# Mutating an antibody against a MIP18 family-like protein

The target was a MIP18 family-like domain-containing protein: MAKVTEEQVREALTDVIDPEIGLNVVDLGLVYRCEVDEEGVVEVDMTLTALGCPLGDQIVSQAKQAIERLDGVKEARVRLVWNPPWRPDMMSERARMLLGF

The starting binder was this antibody Fv: VH: EVQLVESGGGLVKPGGSLRLSCAASGFTFSKYTMHWVRQTPEKRLEWVATIMHGSGITYFPDSVKGRFTISRDNAKNSLYLQMNSLRAEDTAVYYCARDELEYMSSLFIVMGVWGQGTTVTVSS VL: DIVMTQTPLSLSVTPGQPASISCKSSQRPSDSLVVSLVNWYLQKPGQSPQLLIYYNSNRASGVPDRFSGSGSGTDFTLKISRVEAEDVGVYYCMQSLGFQITFGGGTKVEIK

Backbone model:
């Protein structure tokens, strides 16, 4: 079976919506690192648009679940990181257009 | 041609179960978030379920949560609604609908393609 | 739950005359969102609903420019500048704040 790709992992993560903003974490530019090893372990570093977001644990849990539903994934390790701080210019072009930036 | 065709409607007694299907064609089904929306005899539209394109995260209103299950089979281009513990108020025409944003799950729901509907009647 | 209240419940319009449909939400769709989550759908007699306006003011593909949407806060309006016979049907607004997708009760438009 072909190994899961970073592209497939990012596609699965587009199901994970930041409920405060209403847009998925990939289009918001919240996924800083996504790596898949040869054994199917996926590592994701992601951030939030603001420190202290009360929904951070929920978003991390949903990201882990979304990745682990993919065929070929043994485990997903998702952690929150805060450096660099998120900026609006990290969003996709269509996300910026939708949000009025 | 983009098409959605619902099936599986019928007459069922209160407390019964029914499974609806929606066959999709003319587009890459796996790229799209899909919805079920029902229309009551009073012509009110009510959202009943959503399933996201990627990992298959699902959402339901409280009125059907715990009783209805939504699923998809991307290999068969098919969407399903399993309805359990049916009540008289579940009587409606059930539509499947495609969200218009390819790969972009969001709260910005736009239901651009609708099927023709299948009728469910819950009656003694 | 967010309630979408449509007025009027029905309109009887002379062909060529304007029509206006109001949709009011019970709370602001979002303070954290900069784009409106309000869509408008038309259900013609014997047909399924079809998308008319998305994100408050954008016409769906193939929708004539006599249709326009506007509004902000809790108040939203669909206008038809010149009603034609093909515009007959039931119009619904919709919003999706917090994944609580709700529709207005509908406005039936008829030709006088």
């Amino acid at each position: 079976m072909a190994k899961v790709t970073e592209e497939q992992v990012r596609e699965a993560l587009t199901d994970v919506i930041d409920p405060e903003i209403g847009l998925n974490v990939v289009d918001l530019g919240l996924v800083y690192r996504c790596e898949v090893d040869e054994e199917g372990v996926v590592e994701v570093d992601m951030t939030l648009t603001a420190l202290g977001c009360p929904l951070g644990d929920q978003i991390v849990s949903q990201a882990k679940q979304a990745i682990e539903r993919l065929d070929g994934v043994k485990e997903a390790r998702v952690r929150l990181v805060w450096n660099p701080p998120w900026r609006p210019d990290m969003m996709s072009e269509r996300a910026r257009m939708l949000l009025g930036f | 041609e983009v098409q959605l065709v619902e099936s599986g409607g019928g007459l069922v007694k209160p407390g019964g179960s029914l499974r609806l299907s929606c066959a999709a064609s003319g587009f890459t089904f796996s790229k799209y978030t899909m919805h079920w929306v029902r229309q009551t005899p009073e012509k009110r539209l009510e959202w009943v379920a959503t399933i996201m394109h990627g990992s298959g995260i699902t959402y339901f209103p409280d009125s059907v949560k715990g009783r209805f299950t939504i699923s998809r089979d991307n290999a068969k281009n098919s969407l399903y609604l399993q309805m359990n513990s049916l009540r008289a108020e579940d009587t409606a025409v059930y539509y499947c609908a495609r969200d218009e944003l390819e790969y972009m799950s969001s709260l910005f729901i736009v239901m651009g393609v609708w099927g023709q509907g299948t009728t469910v009647t819950v009656s003694s | 739950d967010i309630v979408m209240t449509q007025t009027p419940l029905s309109l009887s319009v002379t062909p060529g005359q304007p029509a206006s449909i109001s949709c009011k939400s019970s709370q602001r769709p979002s303070d954290s969102l900069v784009v409106s989550l309000v869509n408008w759908y038309l259900q013609k007699p014997g047909q399924s609903p079809q998308l008319l306006i998305y994100y408050n003011s954008n016409r769906a593909s193939g929708v004539p420019d006599r249709f326009s949407g506007s509004g902000s806060g809790t108040d939203f309006t669909l206008k038809i500048s010149r009603v034609e016979a093909e515009d007959v049907g039931v119009y619904y607004c919709m919003q999706s704040l917090g994944f609580q997708i709700t529709f207005g009760g509908g406005t039936k438009v008829e030709i006088k």

All structures and binding outcomes here came from computation, and none was measured in an experiment. Residues are numbered sequentially along each chain.

Let's begin with the site. The heavy-chain CDR-H2 loop gathered around target Asp15, offering it backbone and side-chain hydrogen bonds. CDR-H3 ran along target Gly22, Leu23 and Asn24 and reached the helix bearing Arg94, Leu98 and Leu99. The light chain added mostly nonpolar contacts, including target Ile17 and Ile21.

## 1. Heavy-chain Met52 to Gly and Gly54 to Arg

Met52 rested against target Asp15, and the Gly54 backbone hydrogen-bonded to the same residue. Predicted binding after these mutations was worse than that of the starting design, our running best. The mutant had no reliable pose. Lost packing or a crowded turn could have been responsible.

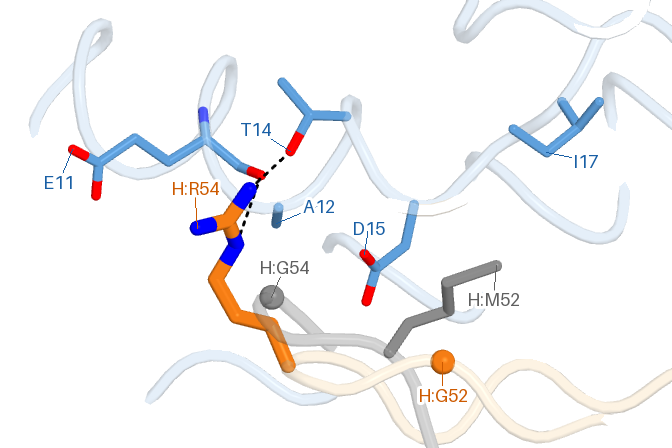
Heavy-chain Met52 to Gly and Gly54 to Arg near target Asp15 and Ile17, with old side chains gray, new ones orange and target residues blue. These views use one predicted model apiece and draw its polar contacts as dashes; the description keeps to bonds found in a majority of the models.

## 2. Heavy-chain His53 to Gly and Gly54 to Lys

His53 hydrogen-bonded to target Thr14, beside the backbone bond from Gly54 to target Asp15. The modelled hold on the target became looser. No trustworthy pose emerged, although glycine could not have replaced the histidine's side-chain bond, and lysine may have fitted the turn poorly.

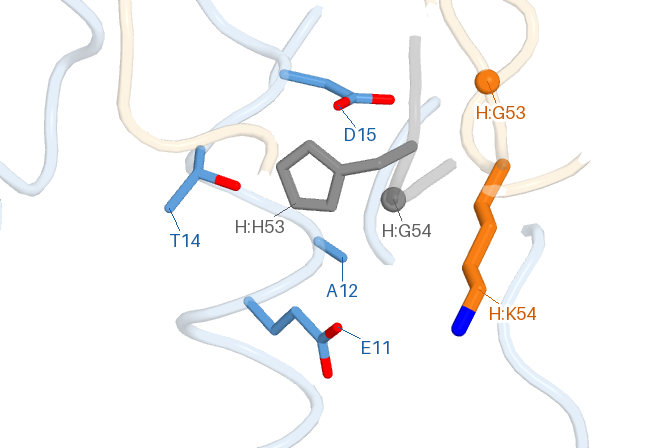
Heavy-chain His53 to Gly and Gly54 to Lys near target Thr14 and Asp15.

## 3. Light-chain Asp31 to His

Over in CDR-L1, Asp31 had no consistent contact with the target. With histidine there, binding was expected to decrease relative to the running best. The mutant's placement was uncertain, and the contacts did not explain the loss.

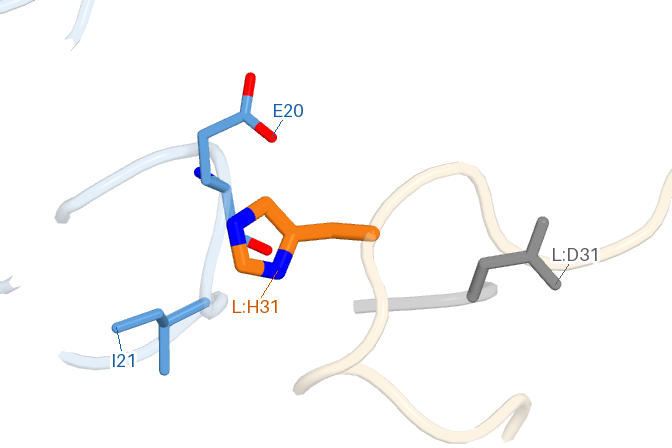
Light-chain Asp31 to His, laid onto the earlier pose, near target Glu20 and Ile21.

## 4. Heavy-chain Gly54 to Pro and Leu107 to Thr

Gly54 bonded to target Asp15, while Leu107, in CDR-H3, lay against target Gly22 and paired with its backbone. The running best remained the better predicted binder. There was no dependable pose to inspect. Proline lacks an amide hydrogen and might have disrupted the bond to Asp15, but neither mutation was tested alone.

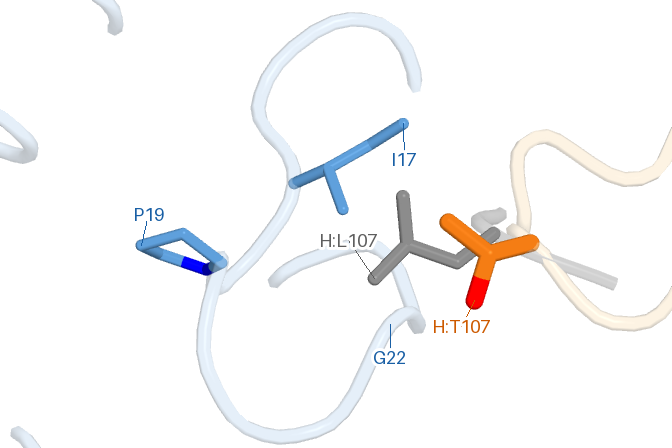
Heavy-chain Leu107 to Thr near target Ile17, Pro19 and Gly22.

## 5. Heavy-chain Met104 to Phe and Leu107 to Ser

Met104 touched target Leu23, Asp27 and Arg94, and Leu107 sat against target Gly22. This mutant was predicted to stick better and became the running best.

Phe104 kept the methionine's partners and also reached target Leu98. Ser107 retained the backbone pairing and added a hydroxyl bond to the Gly22 backbone. Either gain might have outweighed losses elsewhere, such as the bond from light-chain Ser32 to target Glu20.

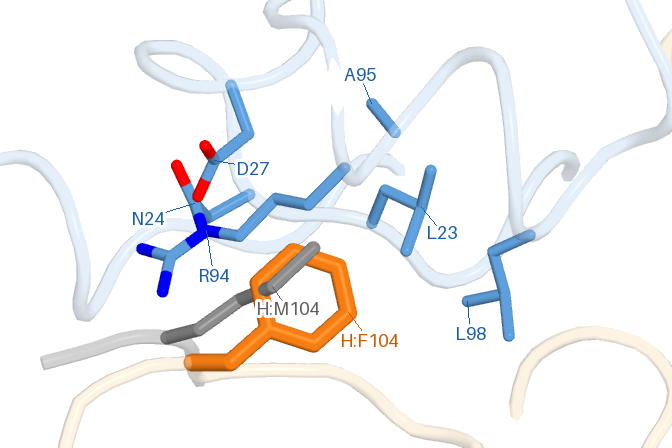
Heavy-chain Met104 to Phe among target Leu23, Asp27, Arg94 and Leu98.

## 6. Heavy-chain His53 to Asn and light-chain Val34 to Trp

By now His53 only grazed target Thr14 and Asp15, and Val34 just brushed target Glu20. Computed binding was worse than that of the running best. The pose was unresolved, so we can only guess that asparagine reached too little or tryptophan demanded too much room.

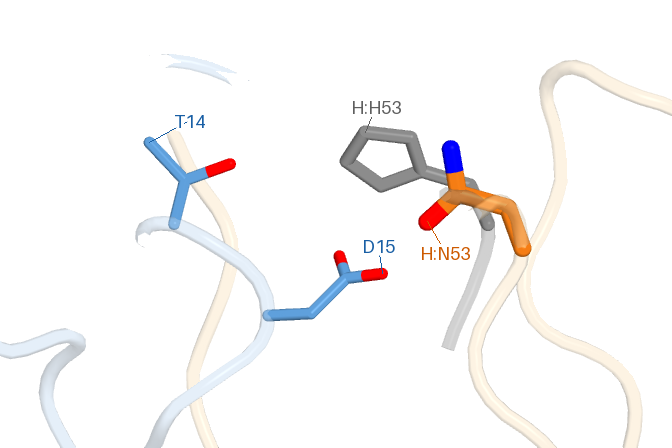
Heavy-chain His53 to Asn beside target Thr14 and Asp15.

## 7. Heavy-chain His53 to Arg

The same histidine, at the fringe of target Thr14 and Asp15, now changed alone. The predicted hold became far tighter, and the mutation was carried forward.

Arg53 formed a salt bridge and a backbone hydrogen bond with target Asp15, and also bonded to target Thr14 and the Glu11 backbone. Here we can credit a single residue. Its length, positive charge and spread of hydrogen-bond donors probably suited this acidic helix.

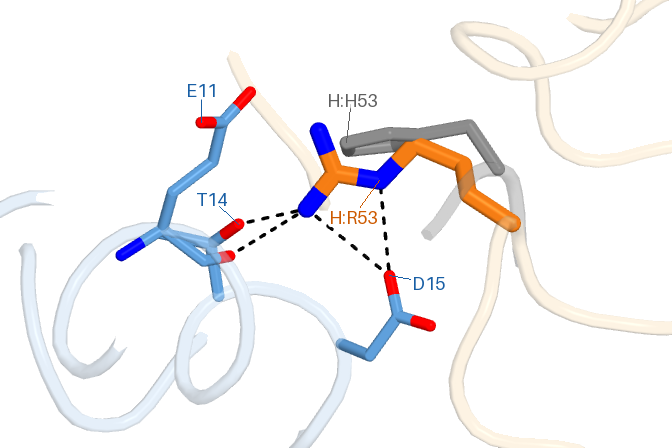
Heavy-chain His53 to Arg beside target Glu11, Thr14 and Asp15.

## 8. Heavy-chain Gly56 to Arg and Phe104 to Val

The Gly56 backbone bonded to target Gln65, and Phe104 covered target Leu23, Asp27, Arg94, Ala95 and Leu98. Binding was expected to fall far below the running best. The complex could not be placed with confidence. Arginine may have strained CDR-H2, or valine may have unsettled CDR-H3.

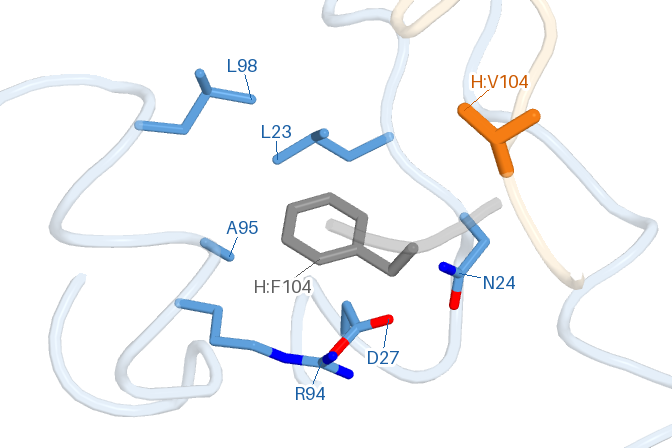
Heavy-chain Phe104 to Val, laid onto the earlier pose, near target Leu23, Arg94 and Leu98.

## 9. Heavy-chain Glu102 to Arg and Tyr103 to Gly

Glu102 had no lasting target contact, and Tyr103 bonded to target Arg94 through its backbone. In the prediction, this mutant roughly matched the running best, which stayed in place. Arg102 found no partner either, and Gly103 kept the backbone bond. Apparently neither side chain contributed much in this arrangement of the loop.

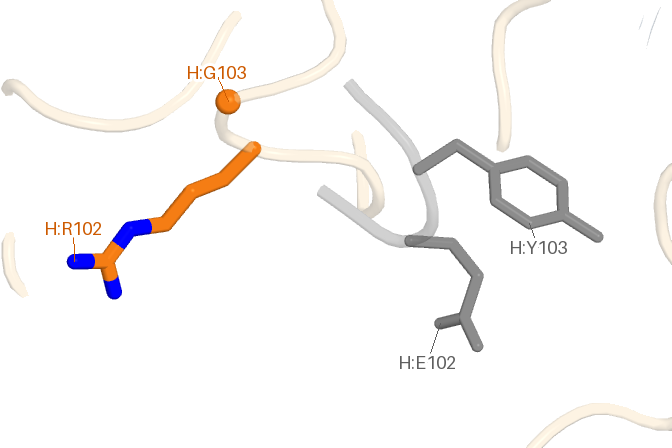
Heavy-chain Glu102 to Arg and Tyr103 to Gly, with the old binder laid onto the new pose and no target residue close enough to draw.

## 10. Heavy-chain Phe104 to Val and light-chain Phe99 to His

Phe104 spanned the patch from target Leu23 to Leu98, while Phe99, in CDR-L3, leaned on target Ile17. The mutant was predicted to stick far worse than the running best.

His99 still touched Ile17, but Val104 lost steady contact, and heavy-chain Ser105 lost bonds to the backbones of target Thr14 and Asn24. That suggested a disturbed CDR-H3, without clearing the histidine.

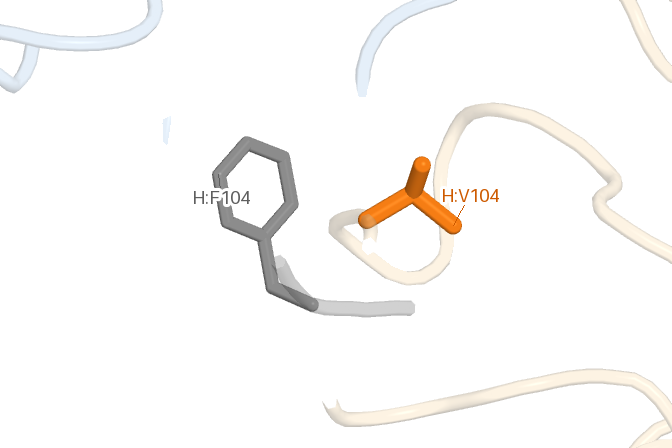
Heavy-chain Phe104 to Val, with the old binder laid onto the new pose and no target residue within drawing range.

## 11. Heavy-chain Ile57 to Phe and Phe104 to Gly

Ile57 lay against target Asp15, Val16 and Gln62, and Phe104 occupied its patch around target Arg94. Predicted binding was on par with the running best, and neither mutation was kept.

Phe57 traded target Val16 for Gln65 and Ala66. Gly104 made backbone bonds to target Thr14 and Asn24, while heavy-chain Tyr103 settled against target Leu23 and Arg94. These contacts may have compensated for the missing ring.

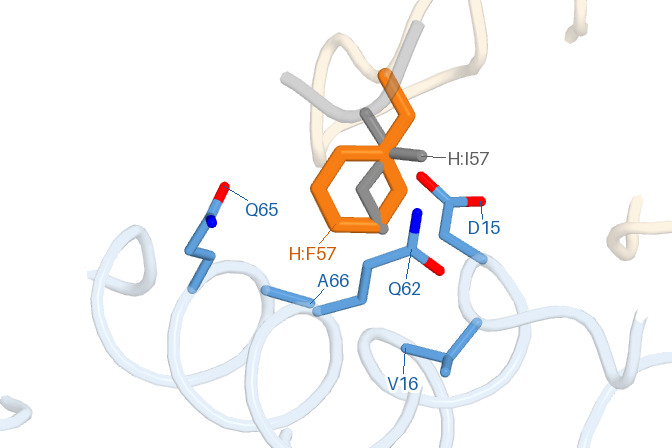
Heavy-chain Ile57 to Phe near target Asp15, Gln62, Gln65 and Ala66.

## 12. Heavy-chain Gly56 to Ile and Ser106 to Arg

Gly56 supplied a backbone bond to target Gln65, and Ser106 touched target Leu23. The modelled hold was far looser than that of the running best. No convincing pose was found. Both mutations put bulk where small residues had met the target, so crowding was a plausible cause.

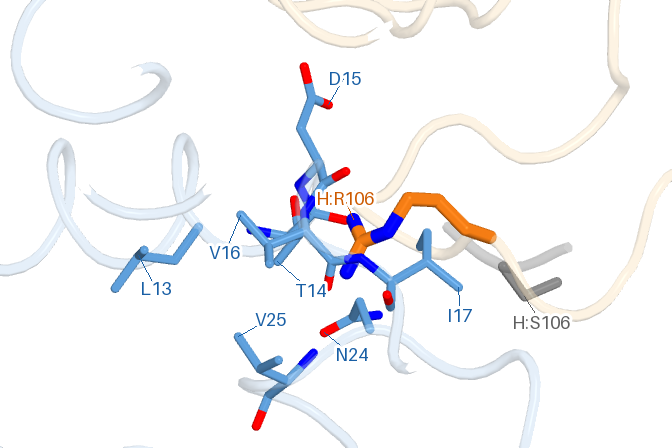
Heavy-chain Ser106 to Arg, laid onto the earlier pose, near target Asp15, Ile17 and Asn24.

## 13. Heavy-chain Phe104 to Pro and Ser107 to Val

Phe104 still lay across target Leu23, Arg94 and their neighbors, and Ser107 hydrogen-bonded to target Gly22. Binding was expected to increase, making this mutant the running best.

Curiously, Pro104 and Val107 only skimmed the target. But heavy-chain Tyr103 now bonded to target Glu11 and rested on Thr14, and heavy-chain Arg53 pressed against target Asp15. The pair may have reshaped CDR-H3 to the benefit of nearby residues.

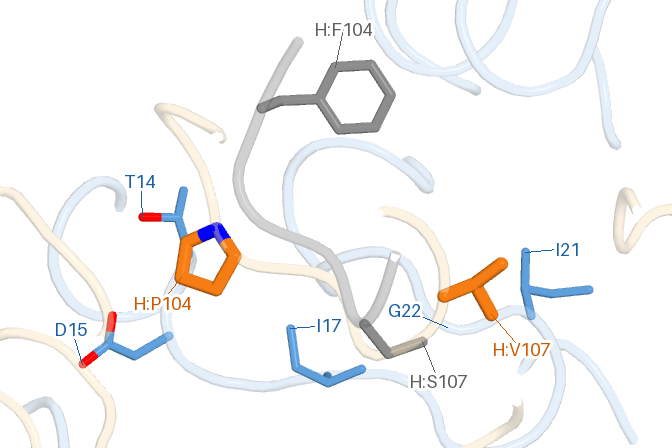
Heavy-chain Phe104 to Pro and Ser107 to Val near target Thr14, Ile21 and Gly22, with the old binder laid onto the new pose.

## 14. Heavy-chain Gly54 to Val and light-chain Leu33 to Ile

Gly54 held its backbone bond to target Asp15, and Leu33 touched target Ile21 and Phe101. The running best was by far the better predicted binder.

Val54 kept the bond and met target Ala12, while Ile33 exchanged target Ile21 for Leu99. Heavy-chain Tyr103, however, lost target Glu11 and Thr14. Either branched side chain might have nudged the interface out of register.

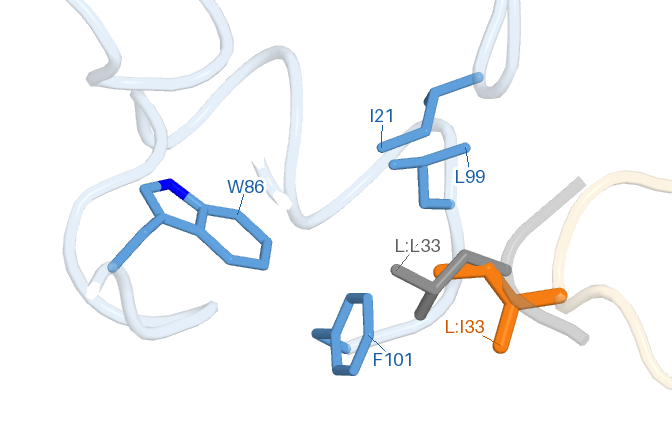
Light-chain Leu33 to Ile among target Ile21, Trp86, Leu99 and Phe101.

## 15. Heavy-chain Pro104 to Phe and Met111 to Leu

Pro104 lightly brushed target Thr14, Asp15, Ile17 and Asn24, and Met111 had no regular target partner. This mutant was predicted to stick far worse than the running best.

Phe104 regained target Leu23, Arg94 and Leu98, but target Glu11 lost its salt bridge with heavy-chain Arg53 and its bond with Tyr103. That looked like a poor trade, although Leu111 could also have mattered.

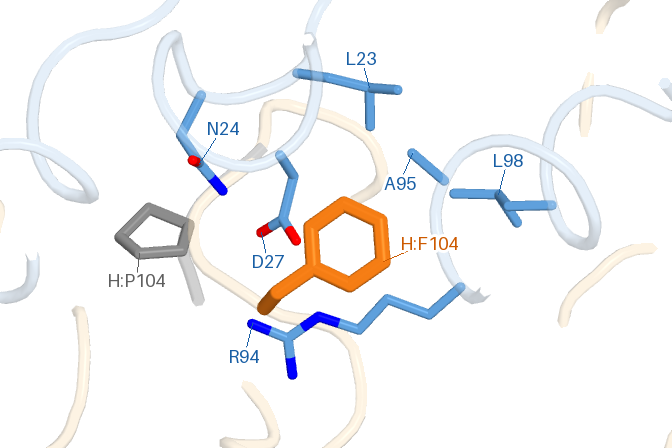
Heavy-chain Pro104 to Phe near target Leu23, Arg94 and Leu98, with the old binder laid onto the new pose.

## 16. Heavy-chain Glu100 to Gln and Pro104 to Phe

Glu100 made no steady contact with the target, and Pro104 made only glancing ones. Computed binding was far worse than that of the running best.

Phe104 reached only target Arg94, and heavy-chain Tyr103 again lost target Glu11 and Thr14. Similar losses with different companion mutations suggested, without proving, that proline helped position the tyrosine.

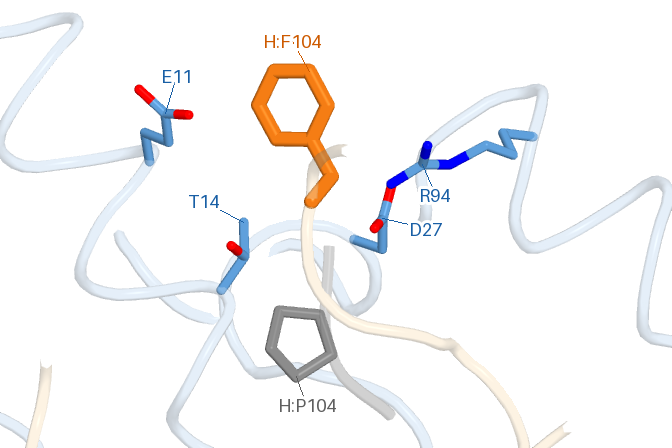
Heavy-chain Pro104 to Phe near target Glu11, Thr14 and Arg94, with the old binder laid onto the new pose.

## 17. Heavy-chain Ser55 to Ile

Ser55 bonded to target Asp15 through its hydroxyl and to target Asp15, Gln65 and Arg69 through its backbone, while touching Ala66. The predicted hold became far looser than that of the running best. No reliable pose remained. Isoleucine removed the hydroxyl and was probably too bulky for this polar niche.

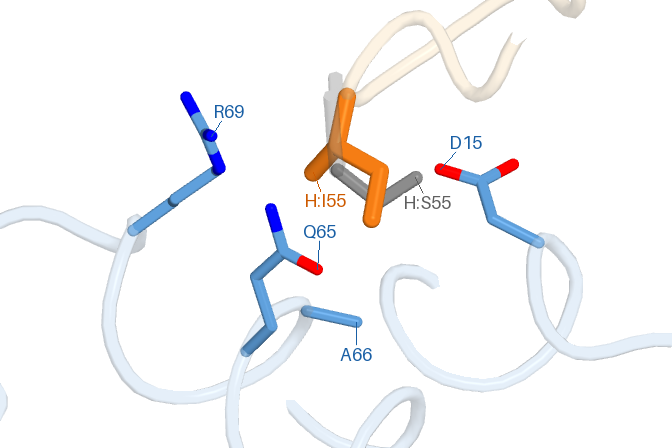
Heavy-chain Ser55 to Ile among target Asp15, Gln65, Ala66 and Arg69.

## 18. Heavy-chain Arg53 to Lys and Tyr103 to Met

Arg53 formed salt bridges with target Glu11 and Asp15 and bonded to Thr14. Tyr103 bonded to target Glu11 and touched Thr14 and Arg94. Binding was expected to drop far below the running best.

The pose shifted. Lys53 kept Thr14 and Asp15 but lost Glu11, and Met103 found no stable partner. Preserving the positive charge apparently did not suffice once both the guanidinium and the phenol were gone.

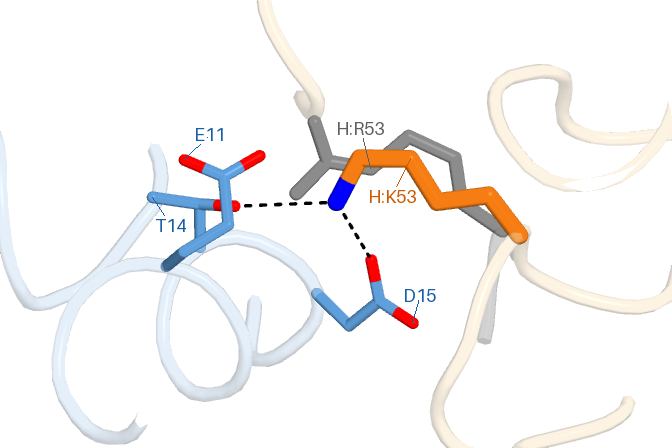
Heavy-chain Arg53 to Lys beside target Glu11, Thr14 and Asp15.

## The resulting design and the target's preferences

The best design overall was mutant 13: VH: EVQLVESGGGLVKPGGSLRLSCAASGFTFSKYTMHWVRQTPEKRLEWVATIMRGSGITYFPDSVKGRFTISRDNAKNSLYLQMNSLRAEDTAVYYCARDELEYPSSVFIVMGVWGQGTTVTVSS VL: DIVMTQTPLSLSVTPGQPASISCKSSQRPSDSLVVSLVNWYLQKPGQSPQLLIYYNSNRASGVPDRFSGSGSGTDFTLKISRVEAEDVGVYYCMQSLGFQITFGGGTKVEIK

It differed from the start by heavy-chain His53 to Arg, Met104 to Pro and Leu107 to Val. It was predicted to bind far better, with a confidently modelled interface.

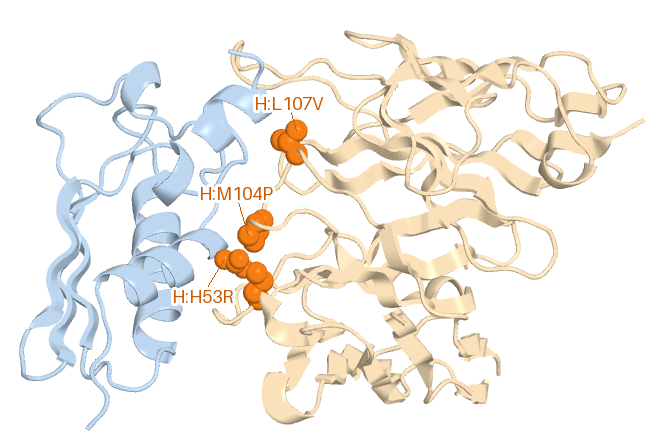
The final complex, with the target pale blue, the binder pale orange and side chains that differ from the start as orange spheres.

So what did this target want? Above all, the predictions favored a polar network around target Glu11, Thr14 and Asp15. Heavy-chain Arg53 supplied reach and charge, Ser55 a small hydroxyl, and Gly54 and Gly56 close backbone contacts, flanked by nonpolar Met52 and Ile57.

In CDR-H3, they seemed to favor loop shape over sheer contact. Heavy-chain Pro104 with Val107 accompanied a Tyr103 that reached target Glu11, while Ser105 and Ser106 bonded to the backbone of target Gly22. Heavy-chain Phe108 and light-chain Leu33, Val34 and Val35 provided hydrophobic cover for target Ile21, Leu23, Leu98, Leu99 and Phe101.

As for what to avoid, the predictions argued directly against isoleucine at heavy-chain 55 and histidine at light-chain 31. Less directly, through paired mutations, they disfavored enlarging heavy-chain Gly54 or Gly56, placing valine at heavy-chain 104, and buying extra hydrophobic contact at the cost of the bonds to target Glu11.